# A nanobody against a clostridial cupin, mutation by mutation

The target is a cupin type-2 domain-containing protein from Clostridia.

Target sequence: MSGIRIDCRESSPVGLDGGNREVRVILDVESHPEAAVSLGRYQFKPLVTGPRHRHEVETEVYYCLEGSGTVVVGETVHHMTPGVTVCIPPKNDHQTTSGEAGFVFLAFFSPPIKF

Starting nanobody (each chain is numbered sequentially): QVQLQESGGGLVQAGGSLTLSCAVSGLTSSDFAMGWFRQAPGKEREFVAAIIWDIGVTYYTDSVKGRFTISRDNAKNTVFLQMNSLKPEDTAVYYCAAQRLESGTFTFGASGEYYWGQGTQVTVSS

Every structure here is computed, and every gain, loss or tie is a prediction rather than a measurement.

## Step 1: V57P

With V57P in CDR2, the nanobody is expected to be a much weaker binder. V57 lies against the target's T70 and T97, whose methyl groups suit a small hydrophobic neighbour. The proline variant has no reliable docked structure, perhaps because the ring restricts the backbone and removes its amide hydrogen. The starting design remains the current lead.

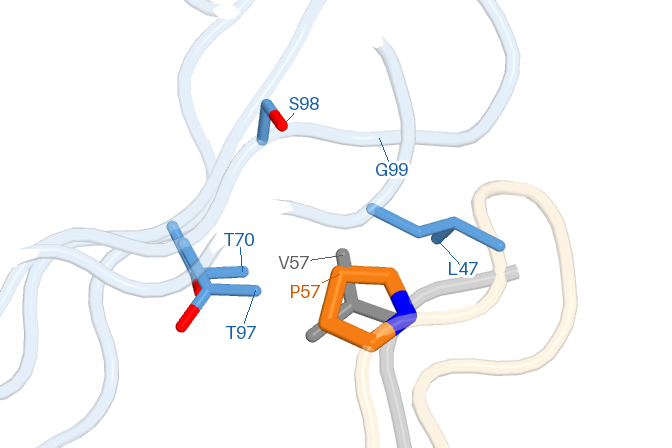
V57P near target L47, T70, T97, S98 and G99, with the old side chain gray, the new one orange and target residues blue. Throughout, dashed lines are the polar contacts of just the one model drawn; the text goes by what most predictions agree on, which may be fewer bonds.

## Step 2: L101G

L101G, in CDR3, comes out about level in the prediction. The leucine rests on the target's H79, while glycine makes no lasting contact. Binder F106 and T107 also lose their packing against target V77 and T76. These losses do not explain the tie, though it suggests that this leucine contributes little. The mutation is not kept.

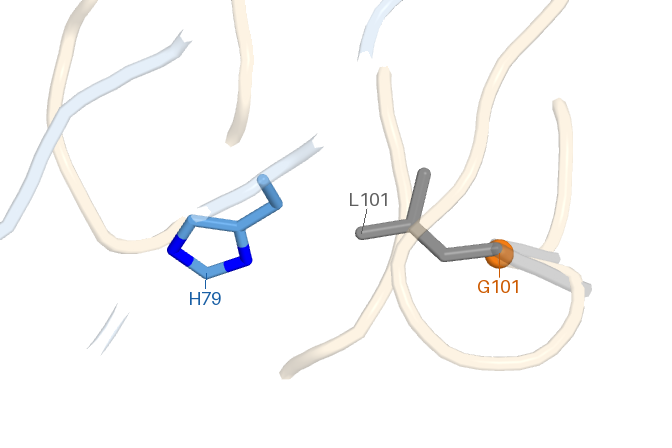
L101G beside target H79.

## Step 3: D31I

The CDR1 mutation D31I comes out ahead in the prediction. The aspartate has no steady partner, whereas isoleucine settles against the target's H79. Binder D54 now touches that histidine too, and binder L101 lets go of it. A histidine ring offers a flat face that a hydrophobic side chain can cover, which plausibly accounts for the gain. This variant becomes the current lead.

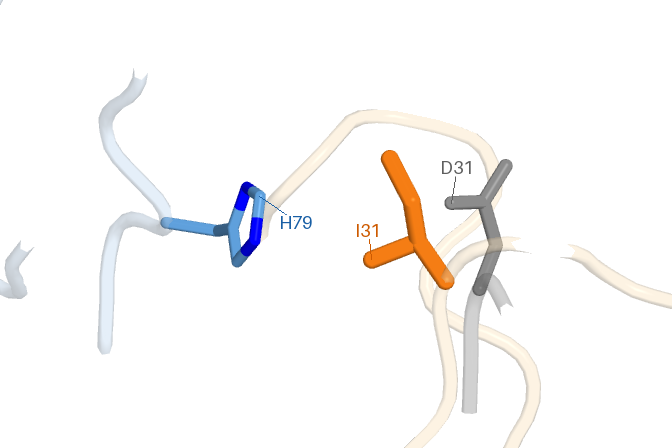
D31I beside target H79.

## Step 4: L101M, S103N, F108L and S111R

Together, the CDR3 mutations L101M, S103N, F108L and S111R give what is expected to be a stronger binder. Flexible M101 reaches the target's H79, which the leucine had left, and L108 keeps the phenylalanine's contact with target V77. R111 brings a positive charge just within reach of target E75, where serine had no partner. Position 103 stays clear of the target.

Elsewhere in the binder, F106 gains contact with H79, I55 loses it, and T107 comes off target T76. No single mutation can take the credit, and all four pass into the current lead.

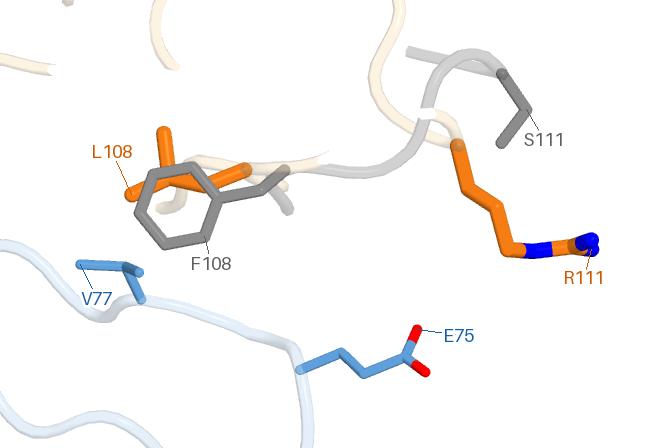
F108L and S111R with target E75 and V77.

## Step 5: R100E

R100E reverses a charge in the binder's CDR3 and comes out ahead in the prediction. Neither side chain holds a steady contact with the target, so the contacts leave the gain unexplained. An effect on loop shape or overall charge is possible. The current lead now includes R100E.

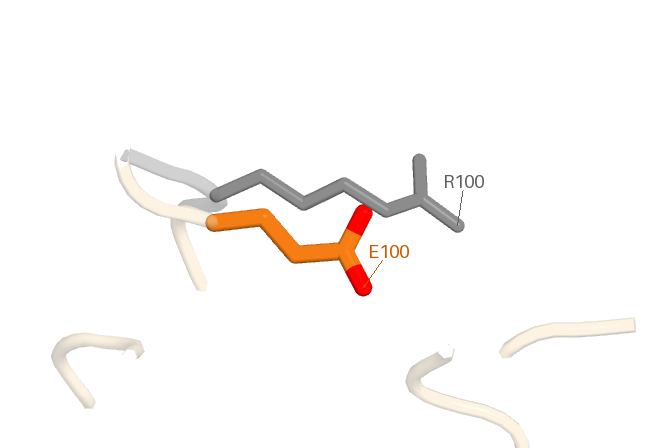
R100E, with no target residue close enough to be drawn.

## Step 6: I55Q, T105I, F106H and R111Y

Combining I55Q in CDR2 with T105I, F106H and R111Y in CDR3 puts the design far behind in the prediction. In the current lead, I55 lies on target S68 and G69, T105 on T76 and H78, and F106 on V77 and H79, while R111 forms a salt bridge with E75.

The variant cannot be placed on the target with confidence. It makes two hydrophobic positions more polar, replaces a hydroxyl and removes a positive charge, and any of these could contribute. None is kept.

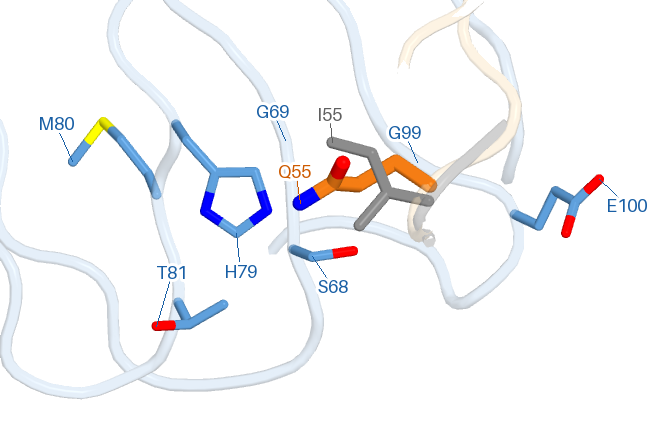
I55Q, with the variant laid onto the earlier design's pose, near target S68, G69, H79, G99 and E100.

## Step 7: I55P

A much weaker binder is expected from I55P in CDR2. Besides covering target S68 and G69, I55 makes a backbone hydrogen bond with the target's E100. With proline, no dependable binding arrangement emerges. Its ring may prevent the backbone geometry that this bond needs, so the current lead keeps isoleucine.

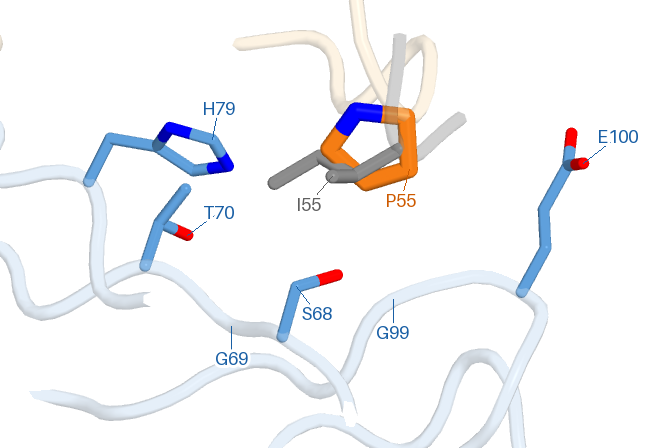
I55P near target S68, G69, T70, H79, G99 and E100.

## Step 8: A33I, I55V, M101L and T105S

The set A33I (CDR1), I55V (CDR2), M101L and T105S (both CDR3) comes out behind in the prediction. The shorter V55 keeps target S68 and the backbone bond to target E100 but loses G69. S105 hydrogen-bonds to target H78 and still rests against it, but gives up T76. L101 touches target H79 as methionine does, and position 33 remains out of contact.

Binder F106 also loses H79, while L108 gains a backbone bond to target E75. Thinner packing may outweigh the new hydrogen bonds, though the mutations cannot be judged separately. The current lead stands.

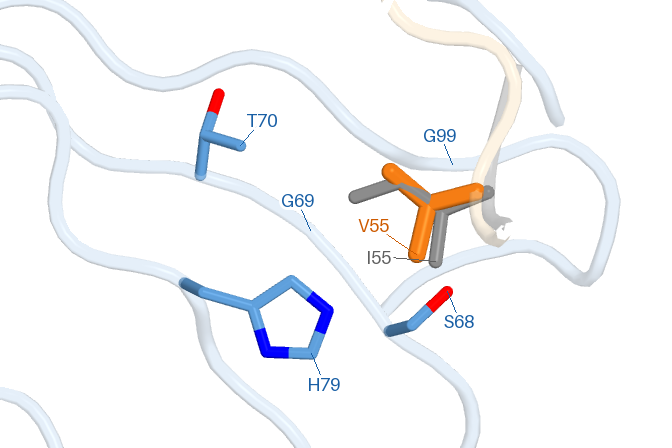
I55V near target S68, G69, T70, H79 and G99.

## Step 9: T105I

On its own, T105I in CDR3 is expected to make a much weaker binder. Threonine sits against target T76 and H78, whereas isoleucine only grazes those residues and V77. Serine kept contact with H78 in step 8, so this fairly polar spot seems to suit a small side chain with a hydroxyl. The mutation is dropped, and it may also explain part of the loss in step 6.

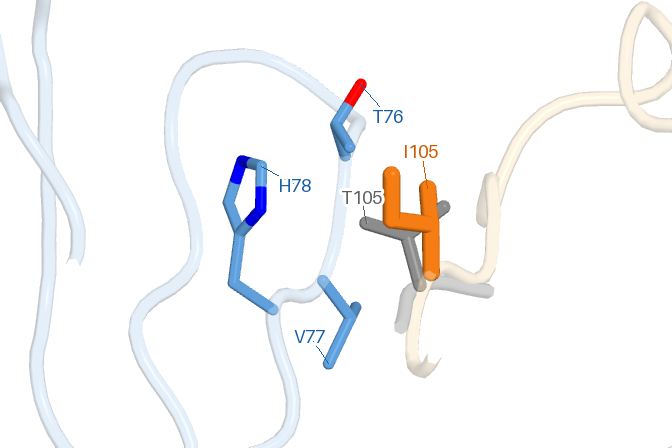
T105I with target T76, V77 and H78.

## Step 10: M101G

M101G, in CDR3, falls far behind in the prediction. Glycine loses the methionine's contact with target H79, and binder I31 and D54 also leave that histidine, D54 giving up a hydrogen bond. Binder F32 and I55 touch it instead, and L108 gains a backbone bond to target E75.

Glycine here made little difference in step 2, before I31 and D54 had gathered around H79. Position 101 may therefore matter as a support for that newer cluster. The current lead retains methionine.

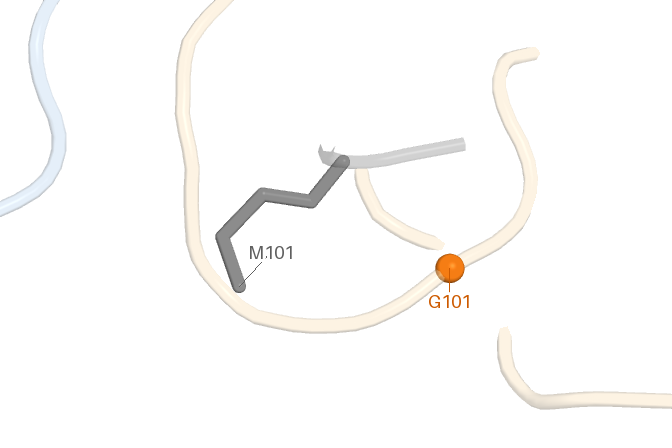
M101G, with the old binder laid onto the new pose and no target residue close enough to be drawn.

## Step 11: I31M, I52A, F106Y and T107S

With I31M in CDR1, I52A in CDR2, and F106Y and T107S in CDR3, the design is expected to be a much weaker binder. M31 still meets target H79, but A52 loses the isoleucine's light touch on it. Y106 keeps the packing and backbone bond with target V77 while losing H79. S107, like threonine, only brushes target E75.

Binder I55 picks up H79, and L108 again bonds to the E75 backbone. These modest shifts do not readily explain so large a drop, although shrinking I52 could leave a gap within the nanobody. The current lead is unchanged.

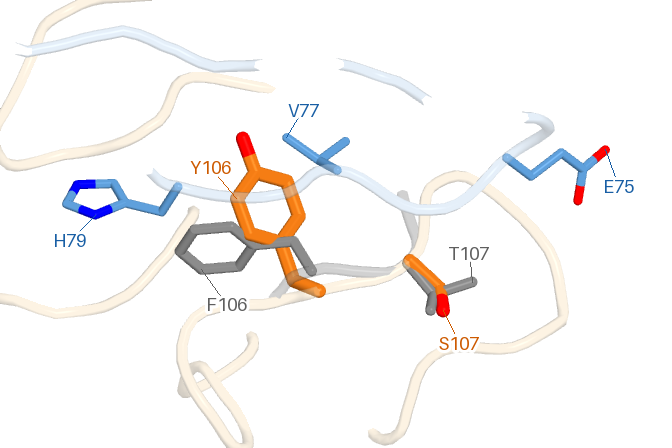
F106Y and T107S with target E75, V77 and H79.

## Step 12: I31L, V57A, F106L and T107S

I31L (CDR1), V57A (CDR2), F106L and T107S (both CDR3) together come out behind in the prediction. L31 preserves contact with target H79, and S107 still just reaches E75. The smaller A57 holds target T97 but loses T70, and L106 keeps both interactions with V77 but loses H79.

Binder Y59 also leaves V77, and the salt bridge from R111 to E75 disappears. New contacts from I55 to target H79 and G99 apparently do not compensate. The set is discarded, with no one mutation identifiable as the cause.

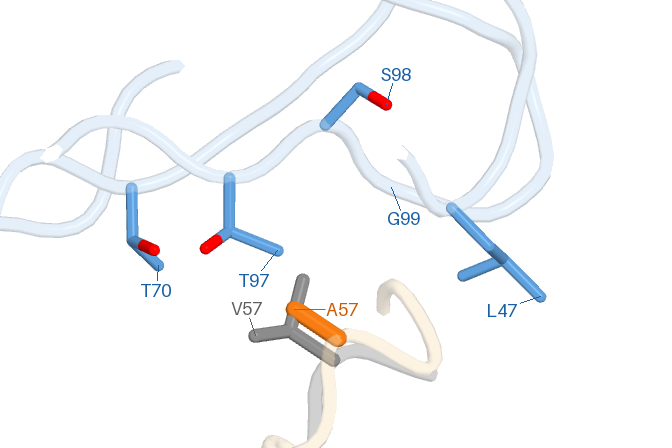
V57A near target L47, T70, T97, S98 and G99.

## Step 13: I55L, V57W, Y59N and R111V

The prediction places I55L, V57W and Y59N in CDR2, combined with R111V in CDR3, far behind the current lead. No credible complex emerges. Y59 normally hydrogen-bonds to target T70 and covers V72 and V77, a span that asparagine is probably too short to match. Tryptophan may crowd target T70 and T97, leucine changes the shape presented to S68 and G69, and valine cannot form a salt bridge with E75. The cause cannot be narrowed down, and none is carried forward.

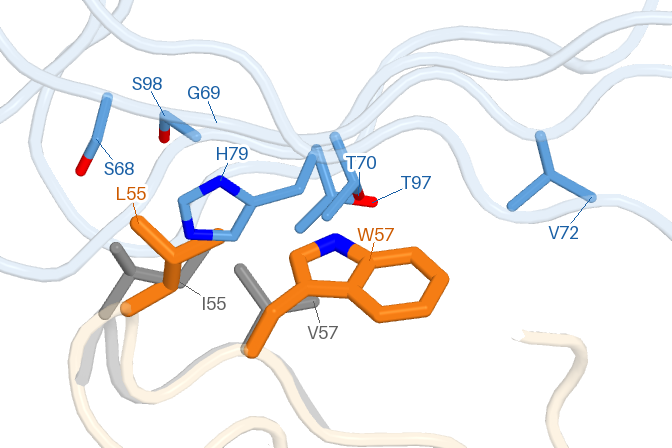
I55L and V57W, with the variant laid onto the earlier design's pose, near target S68, G69, T70, V72, H79 and T97.

## Step 14: L108V

Shortening a CDR3 side chain with L108V is expected to give a much weaker binder. Leucine packs against target V77, as the original phenylalanine does. Valine loses that contact and makes a backbone hydrogen bond with target E75 instead. Hydrophobic reach therefore seems more valuable here than the extra bond. Leucine stays in the current lead.

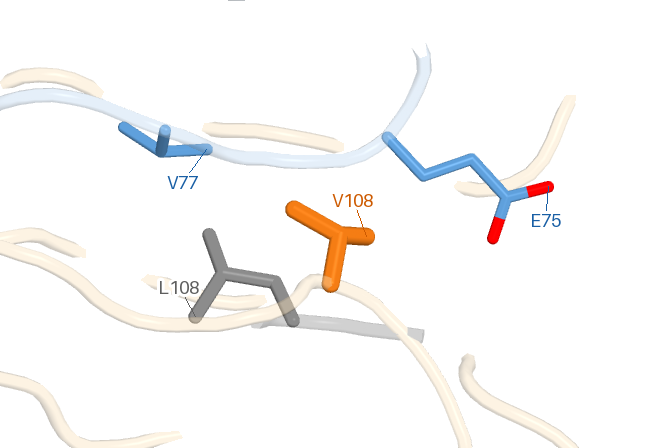
L108V with target E75 and V77.

## Step 15: D54L, G104S, F106M and R111E

D54L in CDR2, together with G104S, F106M and R111E in CDR3, comes out far behind in the prediction, and its position on the target is uncertain. In the current lead, D54 hydrogen-bonds to target H79, which a leucine side chain cannot do. G104 and F106 pair their backbones with target H79 and V77, an arrangement that new side chains could disturb. R111E, meanwhile, would put a negative charge near target E75. All are plausible costs, and the set is not kept.

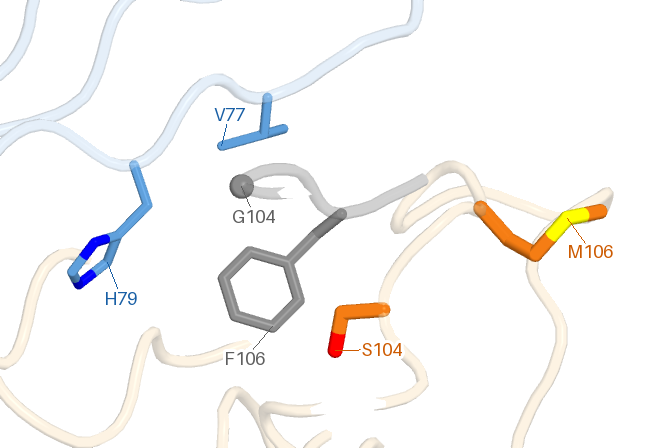
F106M and G104S, with the variant laid onto the earlier design's pose, beside target V77 and H79.

## Step 16: G56A, G104L, T105S and R111Q

A much weaker binder is expected when G56A in CDR2 joins G104L, T105S and R111Q in CDR3. The variant has no trustworthy docked arrangement. G56 lies just within reach of target L47 and E100, and G104 bonds to the backbone of H79. Both may depend on glycine's small size or its unusual backbone freedom. Serine also removes a methyl group near target T76, and glutamine lacks the charge to pair with E75. The effects cannot be separated, and the current lead stays.

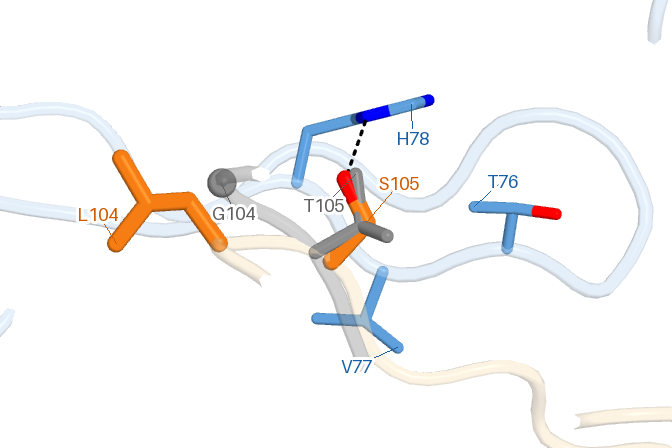
T105S and G104L with target T76, V77 and H78.

## What this target wants from a binder

The best design is the one reached in step 5, carrying D31I, R100E, L101M, S103N, F108L and S111R. It is expected to be a much stronger binder than the starting nanobody, and its interface is predicted with confidence.

Final sequence: QVQLQESGGGLVQAGGSLTLSCAVSGLTSSIFAMGWFRQAPGKEREFVAAIIWDIGVTYYTDSVKGRFTISRDNAKNTVFLQMNSLKPEDTAVYYCAAQEMENGTFTLGARGEYYWGQGTQVTVSS

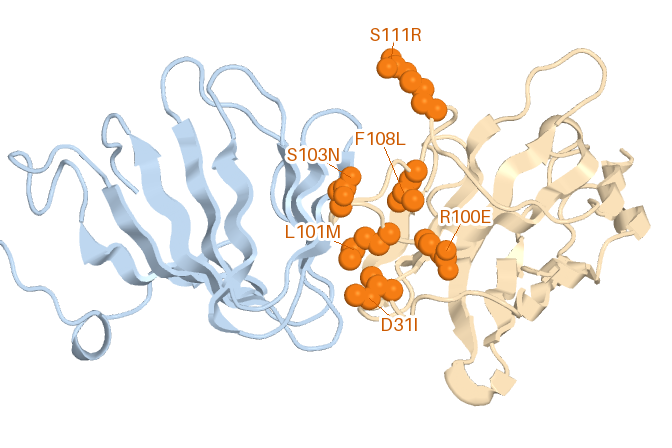
The final complex, with the target pale blue, the binder pale orange and side chains that differ from the start shown as orange spheres.

The predictions favor a CDR3 that pairs its backbone with the target strand running from T76 to H79, through binder G104 and F106. Alongside that pairing, they favor a small hydroxyl-bearing side chain at 105 and a hydrophobic one at 108 long enough to reach target V77. Target H79 is best surrounded by hydrophobic I31, M101 and F106, with a hydrogen bond from D54.

In CDR2, the favored design keeps branched hydrophobic side chains at 55 and 57, against target S68, G69, T70 and T97. Y59 supplies a hydroxyl for T70 and a ring for V72 and V77. Two binder arginines meet target acids: framework R72 pairs with E100, and R111 with E75. Glutamate is preferred to arginine at binder position 100, for reasons the contacts do not reveal.

The clearest things to avoid are proline at 55 or 57, isoleucine at 105, valine at 108, and glycine at 101 once the cluster around H79 has formed. Replacing Y59, G104, F106 or R111 also accompanies predicted losses, but always alongside other mutations, so the case for keeping each is less certain.